A lone tryptophan sits on a helix near the C-terminus of the target, a sterol carrier protein from Roseobacteraceae, with a largely hydrophobic surface beside it. The binder is an antibody Fv, numbered sequentially along each chain. All structures and binding outcomes here are computed, not measured.

Target: MTKPTLEEMTAEMRKRVGEDSGFGHTVKFNFGDDGVIFIDAKNVPHVVSNEDNDAETIVNIKFGDFCKISDGSKDPTEAFMAGRMTIDGNVDAGWKLGSIIGPDRA

Starting design: VH: EVQLLESGGRLVQPGGSLTLSCAASGFTFSSYTMSWLRQAPGKGLEWVSGIFPNGDTTYYAASVKGRFTISRDNSKNTLYLQMNSLTADDTAVYYCAKLERIGFFLYSFDYWGQGTLVTVSS VL: DIQMTQSPSTLSASVGDRVNITCRASQSILNALAWYQQKPGKAPKFLMYKVSNLYTGVPSRFSGSGSGTEFTLTISSLQPDDFATYYCQHLEGPQLTFGQGTKVEIK

In silico complex, binder last:
Amino acid sequence: MTKPTLEEMTAEMRKRVGEDSGFGHTVKFNFGDDGVIFIDAKNVPHVVSNEDNDAETIVNIKFGDFCKISDGSKDPTEAFMAGRMTIDGNVDAGWKLGSIIGPDRA
Amino acid sequence: EVQLLESGGRLVQPGGSLTLSCAASGFTFSSYTMSWLRQAPGKGLEWVSGIFPNGDTTYYAASVKGRFTISRDNSKNTLYLQMNSLTADDTAVYYCAKLERIGFFLYSFDYWGQGTLVTVSS
Amino acid sequence: DIQMTQSPSTLSASVGDRVNITCRASQSILNALAWYQQKPGKAPKFLMYKVSNLYTGVPSRFSGSGSGTEFTLTISSLQPDDFATYYCQHLEGPQLTFGQGTKVEIK
């Protein structure tokens, strides 16, 4: 499969986030017309869904770019510096996403 | 096998300029963010500058911003650092390093060159 | 803006000793911490990432612990190859900062 659906990516994110990361915040990836991935990592067990809830941190990015970041072909820091990704709300928590999205490296 | 080989370090006078090069092999150079780091004699490690894979986005430590320019030529697998307005505080061994992404916004330097010495002295 | 402070700056130890090196972050970095080893005249080598994950080829006598603001690198039984300077690094980009280093010397 060359490009995952929102549902497939959401399932992958649920797997990466796990039940208790210690993150302590809520975050929403906002893909605009393509929907959202909402993560409640403030409560245990953590919840990952496609419901468009309010979140402490909102990461705005196109779904296609998010998928490429997830597969390693694009860099999220480069996307941010280039303006293709923005972080609203609790920006410091946004930078700590590496703690909840699991390892990209074995 | 990943190899990074820095060159161009030499003695320069204060106010002078110098270009460093780093030849890369053993990996797909154009796919990785690259950095320069430095270590003054008897001192710790300091990150200097980074450049993303396509070469369009660059970023710098405050101590060198406006004086140093990082660039890359992906067709030659080569990283560059142009250093201008050098002062004694720039005396250091300069390392070329490969950035590896190990998480969302998490980065490490998994391979380093041997370094090249820049001495800024009258 | 995250500052990394190591302690001690230097320690003297003998082969076979257990060695602990501490790294403190100025604010919580959760698990975003790596360790490097550097021998005199050589480039740094990547040792460990995300607190406790050993990089390929690193001996199992090296271990890491901690979270939040305080982290420890432990060498369970010091070997001759381990006399070096150790640096911690905050892993979150784009700003990448190092601790000032801890030198492990032969007693």

The starting design, which is the first running best, lays CDR-H3 between the target helices bearing Trp95 and Thr77. Heavy-chain Phe105 contacts both residues, CDR-H2 covers target Met81, and the light chain meets target Lys96 and Ser99.

Step 1 makes heavy-chain Pro53→Val and Phe104→Lys, with light-chain Asn31→Gln. The proline grazes target Glu78 and the asparagine touches Ser99, while the phenylalanine lies against Ile69, Pro76, Met85, Leu97 and Ile101. The set is predicted to weaken binding. The pose moves, the valine and glutamine make no lasting contact, and the lysine forms a salt bridge with target Asp104. A charged side chain probably suits the hydrophobic pocket poorly.

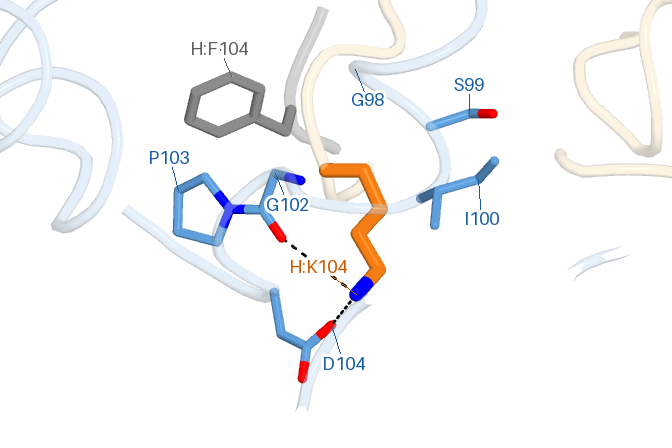
Heavy-chain Phe104→Lys (old side chain gray, new orange) near target Ser99, Pro103 and Asp104 (blue), with the old binder overlaid on the new pose. Throughout, dashed lines are the polar contacts of just the one model drawn; the description keeps to bonds found in a majority of the models.

Step 2 tries heavy-chain Tyr59→Asn and Phe104→Leu, with light-chain Asn31→Ile. The old residues touch target Met81, the pocket and Ser99, respectively. Computed against the running best, the outcome is negative for binding. The new asparagine keeps Met81, but the isoleucine lets go of Ser99. The leucine loses target Ile69, Met85 and a backbone hydrogen bond to Gly98, and heavy-chain Phe105 also sheds contacts, suggesting that leucine underfills the pocket.

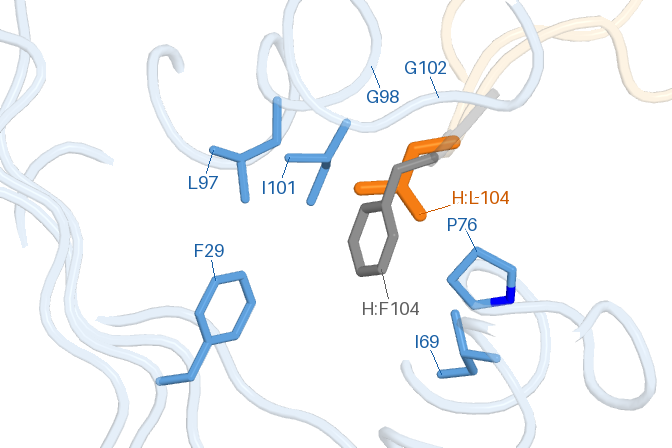
Heavy-chain Phe104→Leu with target Ile69, Pro76, Leu97 and Ile101.

Step 3 makes heavy-chain Glu100→Tyr and Arg101→Val. The glutamate pairs with target Arg105; the arginine rests on Pro76 and hydrogen-bonds to the Ile69 backbone. The binding outlook is likely very negative. No reliable complex emerges. Valine cannot supply the arginine's hydrogen bond, though either substitution could be responsible.

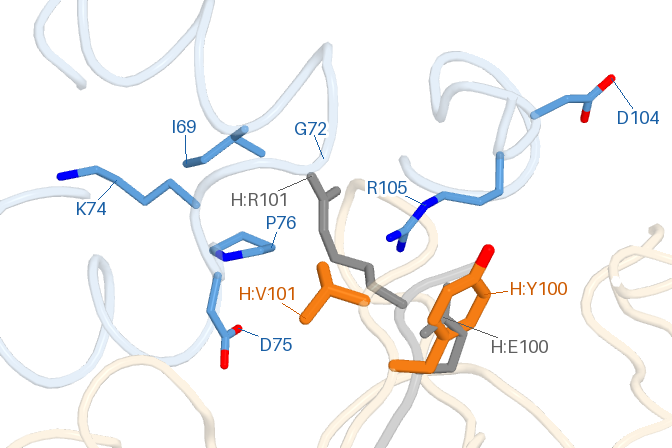
Heavy-chain Arg101→Val and Glu100→Tyr with target Ile69, Pro76 and Arg105.

Step 4 pairs heavy-chain Ile102→Leu, at a contact with target Arg105, with light-chain Gln95→Ser, where there is no lasting contact. Against the running best, the variant roughly ties on predicted affinity and is not kept. The leucine only brushes target Pro103 and Asp104, and the serine stays clear. The isoleucine's contact with Arg105 seems to matter little.

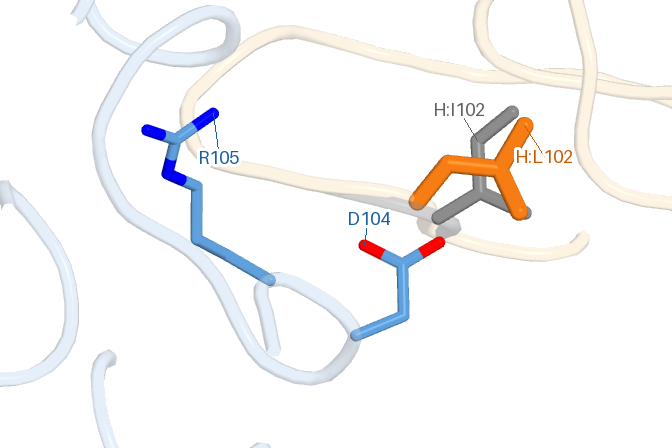
Heavy-chain Ile102→Leu beside target Asp104 and Arg105.

Step 5 combines heavy-chain Glu100→Tyr, at the Arg105 salt bridge, with heavy-chain Tyr107→Gln, whose tyrosine lies against target Asp75 and Thr77 and hydrogen-bonds to both. The model makes this a far poorer binder than the running best. Its placement is uncertain. Glutamine may not replace the ring's packing, but Glu100→Tyr, shared with step 3, is equally suspect.

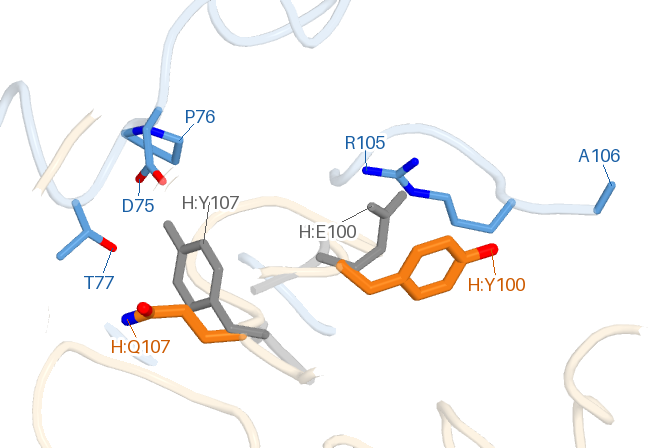
Heavy-chain Tyr107→Gln and Glu100→Tyr with target Asp75, Thr77 and Arg105.

Step 6 replaces heavy-chain Gly103→Ala and light-chain Gly93→Lys. The first glycine has no persistent contact, and the second skims target Trp95. The pair is predicted to weaken binding sharply. No dependable pose results, and such sparse contacts do not explain why.

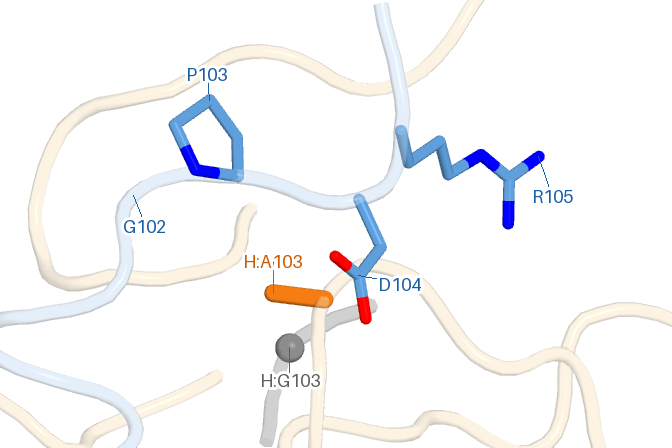
Heavy-chain Gly103→Ala, overlaid on the earlier design's pose, near target Gly102, Pro103 and Asp104.

Step 7 makes heavy-chain Arg101→Ser and Phe104→Tyr, with light-chain Ser28→Asp. The arginine holds the target Ile69 backbone, the phenylalanine occupies the pocket, and the serine grazes Lys96. The computed outcome is strongly negative for binding. The complex cannot be placed reliably. Losing the arginine's reach or putting a hydroxyl among nonpolar side chains could each contribute.

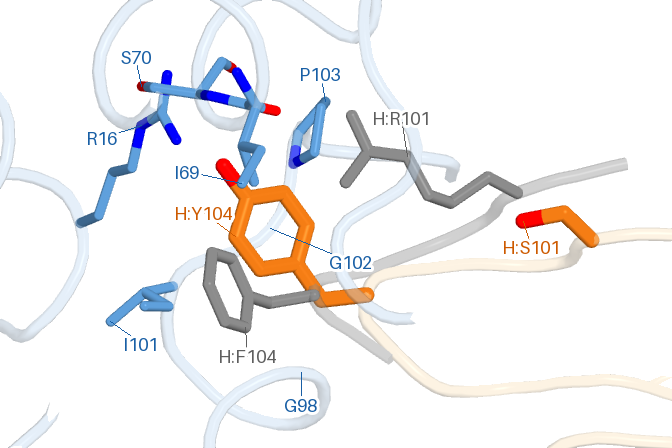
Heavy-chain Phe104→Tyr and Arg101→Ser with target Ile69, Gly98 and Ile101.

Step 8 introduces heavy-chain Ile102→Asn, Phe104→Ser and Asp110→Leu. The isoleucine touches target Arg105, the aspartate pairs with it, and the phenylalanine sits in the pocket. The outlook for binding is likely negative. The binder shifts, the asparagine only skims Arg105, and the leucine loses the salt bridge. The serine hydrogen-bonds to the target Ile69 backbone but leaves Leu97 and Ile101, probably a poor trade for a buried ring.

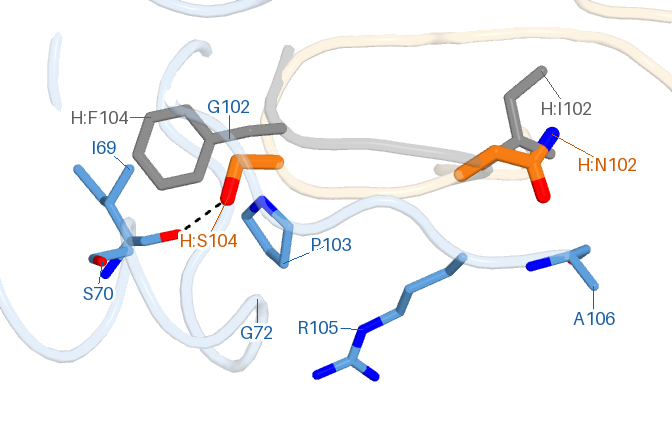
Heavy-chain Phe104→Ser and Ile102→Asn near target Ile69, Pro103 and Arg105, with the old binder overlaid on the new pose.

Step 9 tests heavy-chain Arg101→Phe, at the contact with target Ile69 and Pro76, and light-chain Lys50→Gln, where the lysine brushes Gly98. Against the running best, the variant loses heavily on predicted affinity. No trustworthy pose is found. Phenylalanine offers bulk without a hydrogen-bond donor, which this position may need.

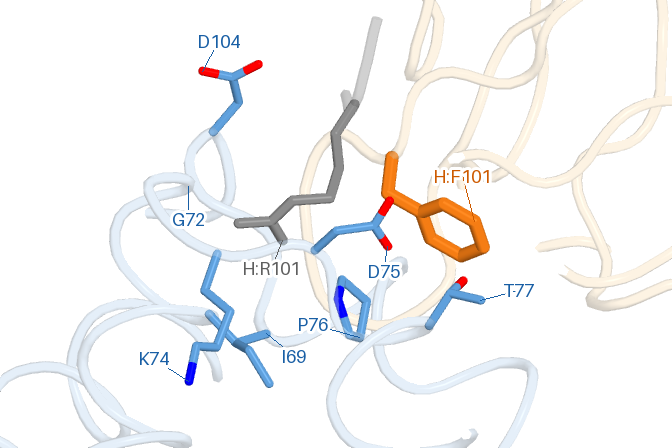
Heavy-chain Arg101→Phe with target Ile69, Lys74 and Pro76.

Step 10 makes heavy-chain Gly103→Ser and light-chain Pro94→Leu. The glycine has no lasting contact, while the proline touches target Thr77 and Trp95. The pair is predicted to give a better binder and becomes the running best. The serine hydrogen-bonds to the target Gly98 backbone. The leucine keeps Thr77 and exchanges Trp95 for Met81, while light-chain Glu92 picks up Trp95. Either may help, and the serine shows that step 6 did not reflect a strict need for glycine at heavy-chain 103.

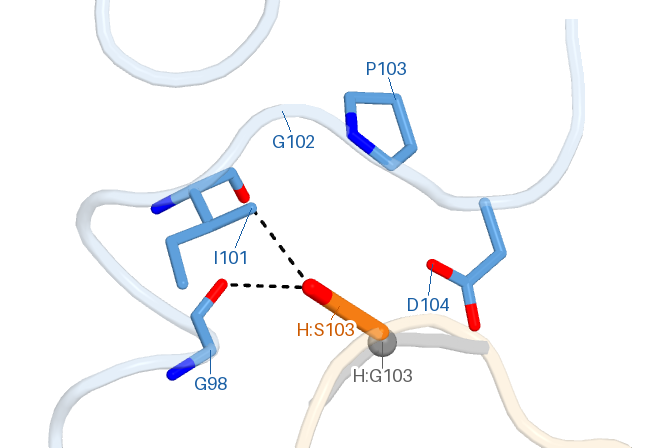
Heavy-chain Gly103→Ser with target Gly98, Ile101 and Gly102.

Step 11 makes heavy-chain Glu100→Arg and Phe104→Trp. The glutamate pairs with target Arg105, and the phenylalanine now touches Ile69, Pro76 and Leu97. The substitutions are predicted to strengthen binding, and both carry forward. The tryptophan keeps those contacts and the Gly98 backbone bond, and extends to target Phe29, Phe66 and Ile101. The arginine merely brushes Ala106, so the old salt bridge is dispensable here. Fuller packing of the pocket is the likeliest explanation, though it is not tested alone.

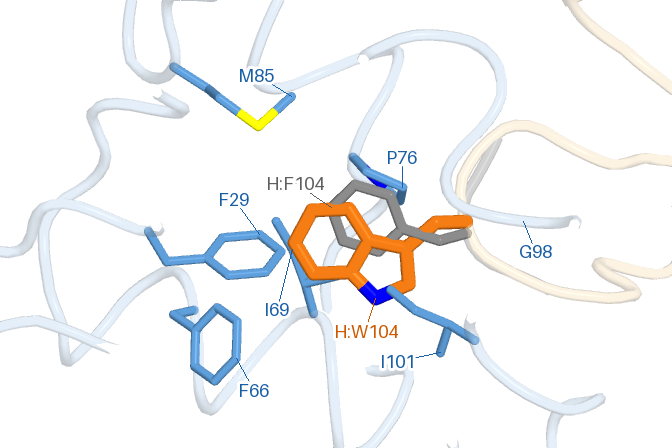
Heavy-chain Phe104→Trp with target Phe29, Phe66, Ile69 and Ile101.

Step 12 tries heavy-chain Thr57→Trp and Ile102→Thr. The threonine touches target Met81, and the isoleucine now shares a backbone hydrogen bond with Asp104. Computed against the running best, the outcome is strongly negative for binding. The tryptophan keeps Met81, but the Asp104 bond disappears, as does the bond from heavy-chain Arg101 to target Ile69. CDR-H3 may be less well seated.

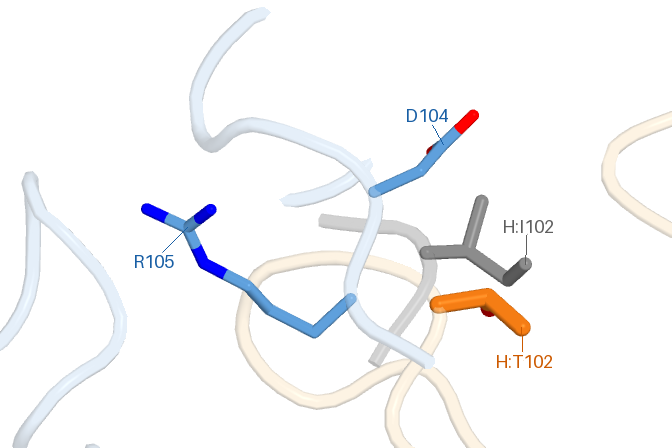
Heavy-chain Ile102→Thr beside target Asp104 and Arg105.

Step 13 takes heavy-chain Thr57→Trp and Ile102→Thr, at the same Met81 and Asp104 contacts, and adds light-chain Leu91→Ser, which has no lasting target contact. The binding outlook is likely negative against the running best, though less so than in step 12. Both contacts survive and the serine stays off the target. It may soften the loss indirectly, but the contacts do not explain the remaining deficit.

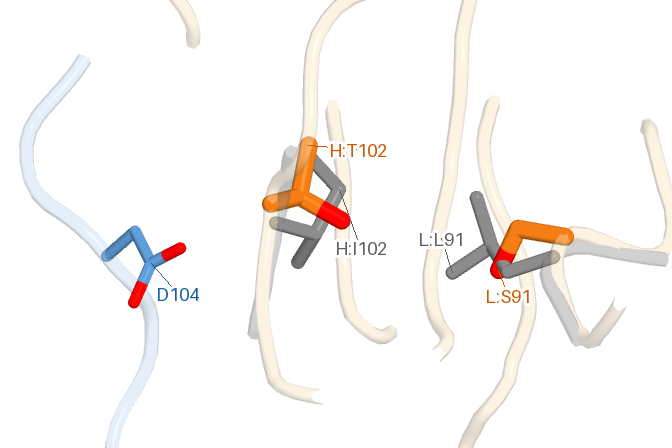
Heavy-chain Ile102→Thr and light-chain Leu91→Ser, shown with target Asp104.

Step 14 makes heavy-chain Phe52→Leu and light-chain Tyr49→Asp. The phenylalanine spans target Asp75, Glu78 and Met81, and the framework tyrosine rests on Pro103. The variant loses by a wide margin on predicted affinity. The leucine retains only Glu78, and the aspartate makes no lasting contact. Broad rings probably cover these two flanks better than smaller side chains can.

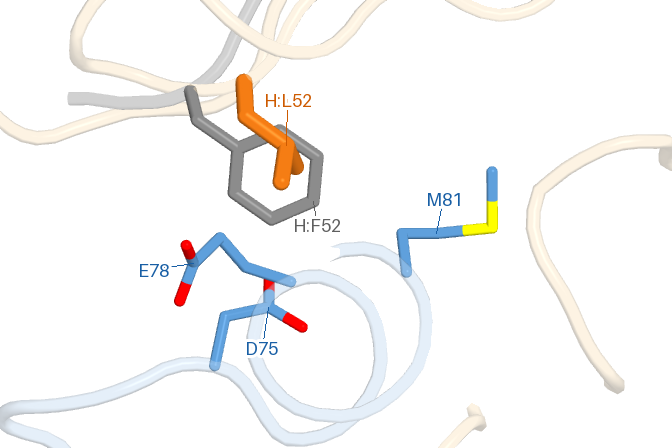
Heavy-chain Phe52→Leu with target Asp75, Glu78 and Met81.

Step 15 makes heavy-chain Ser103→Gly and Trp104→Arg, with light-chain Ser28→Arg. The heavy-chain serine now hydrogen-bonds to the backbone of target Ile101 and Gly102, the tryptophan fills the pocket, and the light-chain serine grazes Lys96. Relative to the running best, this is modelled as a much poorer binder. No credible pose remains. As with lysine in step 1, a charge at the pocket is the leading suspect.

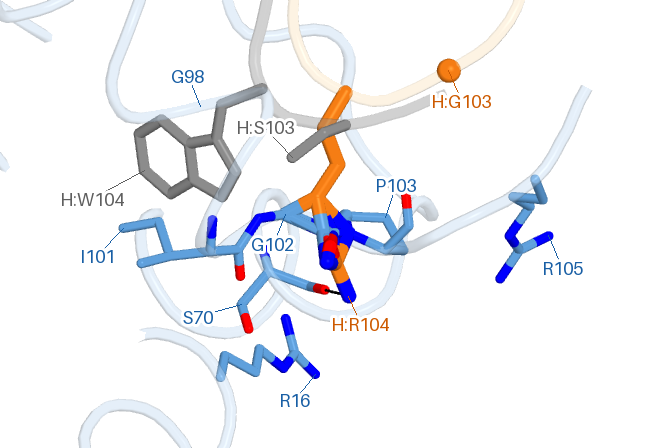
Heavy-chain Trp104→Arg and Ser103→Gly with target Gly98, Ile101 and Gly102.

Step 16 combines heavy-chain Thr57→Trp and Leu106→Tyr with light-chain Lys50→Phe. The threonine touches target Met81, the leucine touches Gly98, and the lysine now hydrogen-bonds to the Gly98 backbone. The set is predicted to strengthen binding and becomes the running best. The tyrosine lies along target Lys96, Gly98 and Ser99, hydrogen-bonding to the Lys96 backbone and to Ser99. The phenylalanine covers Gly98, Gly102 and Pro103, where glycines plausibly let a flat ring approach closely. The tryptophan still touches Met81 and also appears in two losing variants, so its contribution is unclear.

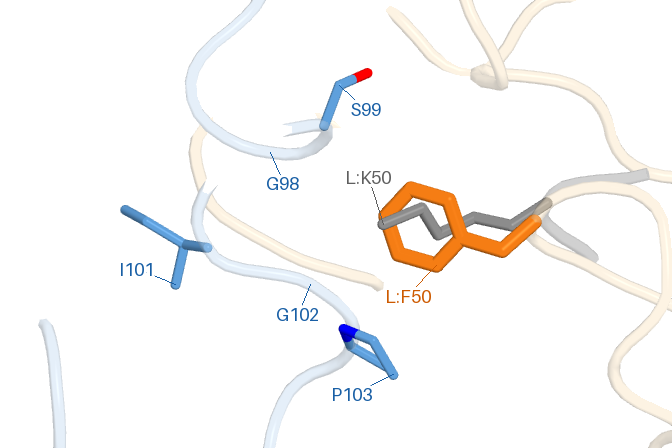
Light-chain Lys50→Phe with target Gly98, Gly102 and Pro103.

Step 17 makes heavy-chain Phe52→His and Arg101→Tyr, with light-chain Phe50→Val. The heavy-chain phenylalanine covers target Glu78 and Met81, and the light-chain one covers Gly98, Gly102 and Pro103. The arginine now bonds to the Ile69 and Lys74 backbones and pairs with Asp104. The computed outcome is strongly negative for binding. In a displaced pose, the histidine touches only target Thr77, the tyrosine only Asp75, and the valine nothing steadily. Several anchors seem to go at once.

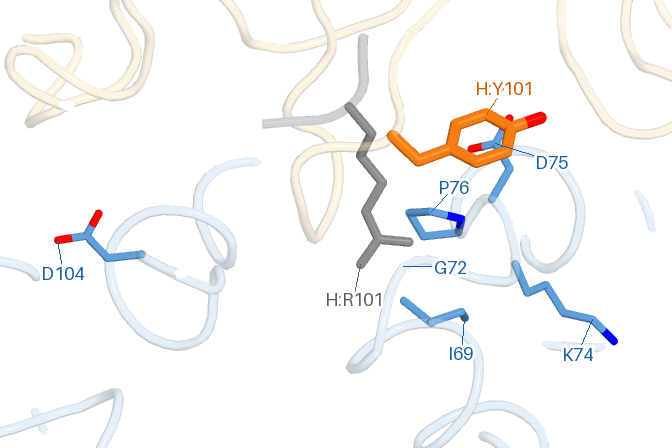
Heavy-chain Arg101→Tyr with target Ile69, Lys74, Asp75 and Asp104.

Step 18 makes heavy-chain Arg101→Lys, Ile102→Met and Tyr107→Asn. The arginine links target Ile69, Lys74 and Asp104, the isoleucine bonds to the Asp104 backbone, and the tyrosine hydrogen-bonds to Asp75 and Thr77. The binding outlook is likely very negative. The model finds no reliable arrangement. Lysine keeps the charge but lacks arginine's forked donor group, and asparagine may be too short to replace tyrosine.

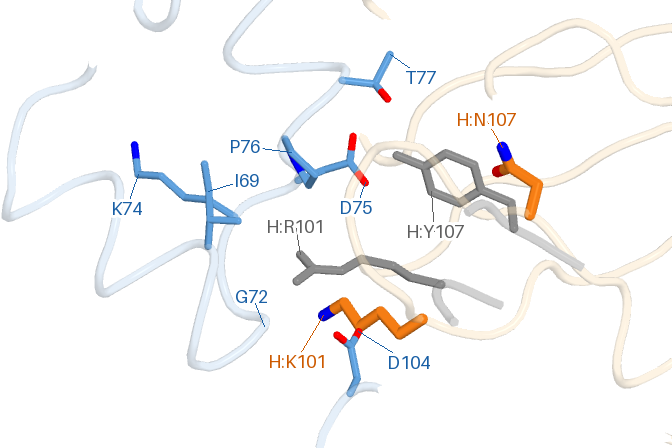
Heavy-chain Arg101→Lys and Tyr107→Asn, overlaid on the earlier design's pose, near target Ile69, Asp75, Thr77 and Asp104.

The overall best is the step 16 design, predicted to bind far better than the start, with a confidently modelled interface. It carries heavy-chain Thr57→Trp, Glu100→Arg, Gly103→Ser, Phe104→Trp and Leu106→Tyr, and light-chain Lys50→Phe and Pro94→Leu.

Final design: VH: EVQLLESGGRLVQPGGSLTLSCAASGFTFSSYTMSWLRQAPGKGLEWVSGIFPNGDWTYYAASVKGRFTISRDNSKNTLYLQMNSLTADDTAVYYCAKLRRISWFYYSFDYWGQGTLVTVSS VL: DIQMTQSPSTLSASVGDRVNITCRASQSILNALAWYQQKPGKAPKFLMYFVSNLYTGVPSRFSGSGSGTEFTLTISSLQPDDFATYYCQHLEGLQLTFGQGTKVEIK

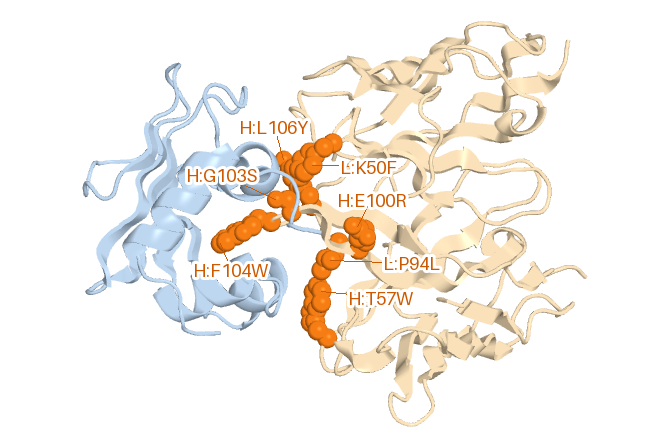
The final complex, with the target pale blue, the binder pale orange and side chains that differ from the start as orange spheres.

The predictions favor an interface centred on CDR-H3, although no substitution is tested singly. Heavy-chain 104 suits a large aromatic, preferably tryptophan, in the pocket lined by target Phe29, Phe66, Ile69, Leu97 and Ile101. Heavy-chain Phe105, never varied, sits beside it against target Met85, Ile87 and Trp95. Around this core, the favored polar contacts come from heavy-chain Arg101 to target Ile69, Lys74 and Asp104, from heavy-chain Ser103 to the target backbone, and from heavy-chain Tyr107 to target Asp75 and Thr77. Rings suit the flanks: heavy-chain Phe52 over target Met81, and heavy-chain Tyr106 and light-chain Phe50 along the stretch from target Lys96 to Pro103.

The predictions argue against small or charged side chains in the pocket, shrinking the flanking rings, and replacing heavy-chain Arg101 or Tyr107. Salt bridges to target Arg105 appear optional. Heavy-chain Asp56 ends up near the like-charged target Glu78, a possible repulsion that remains untested.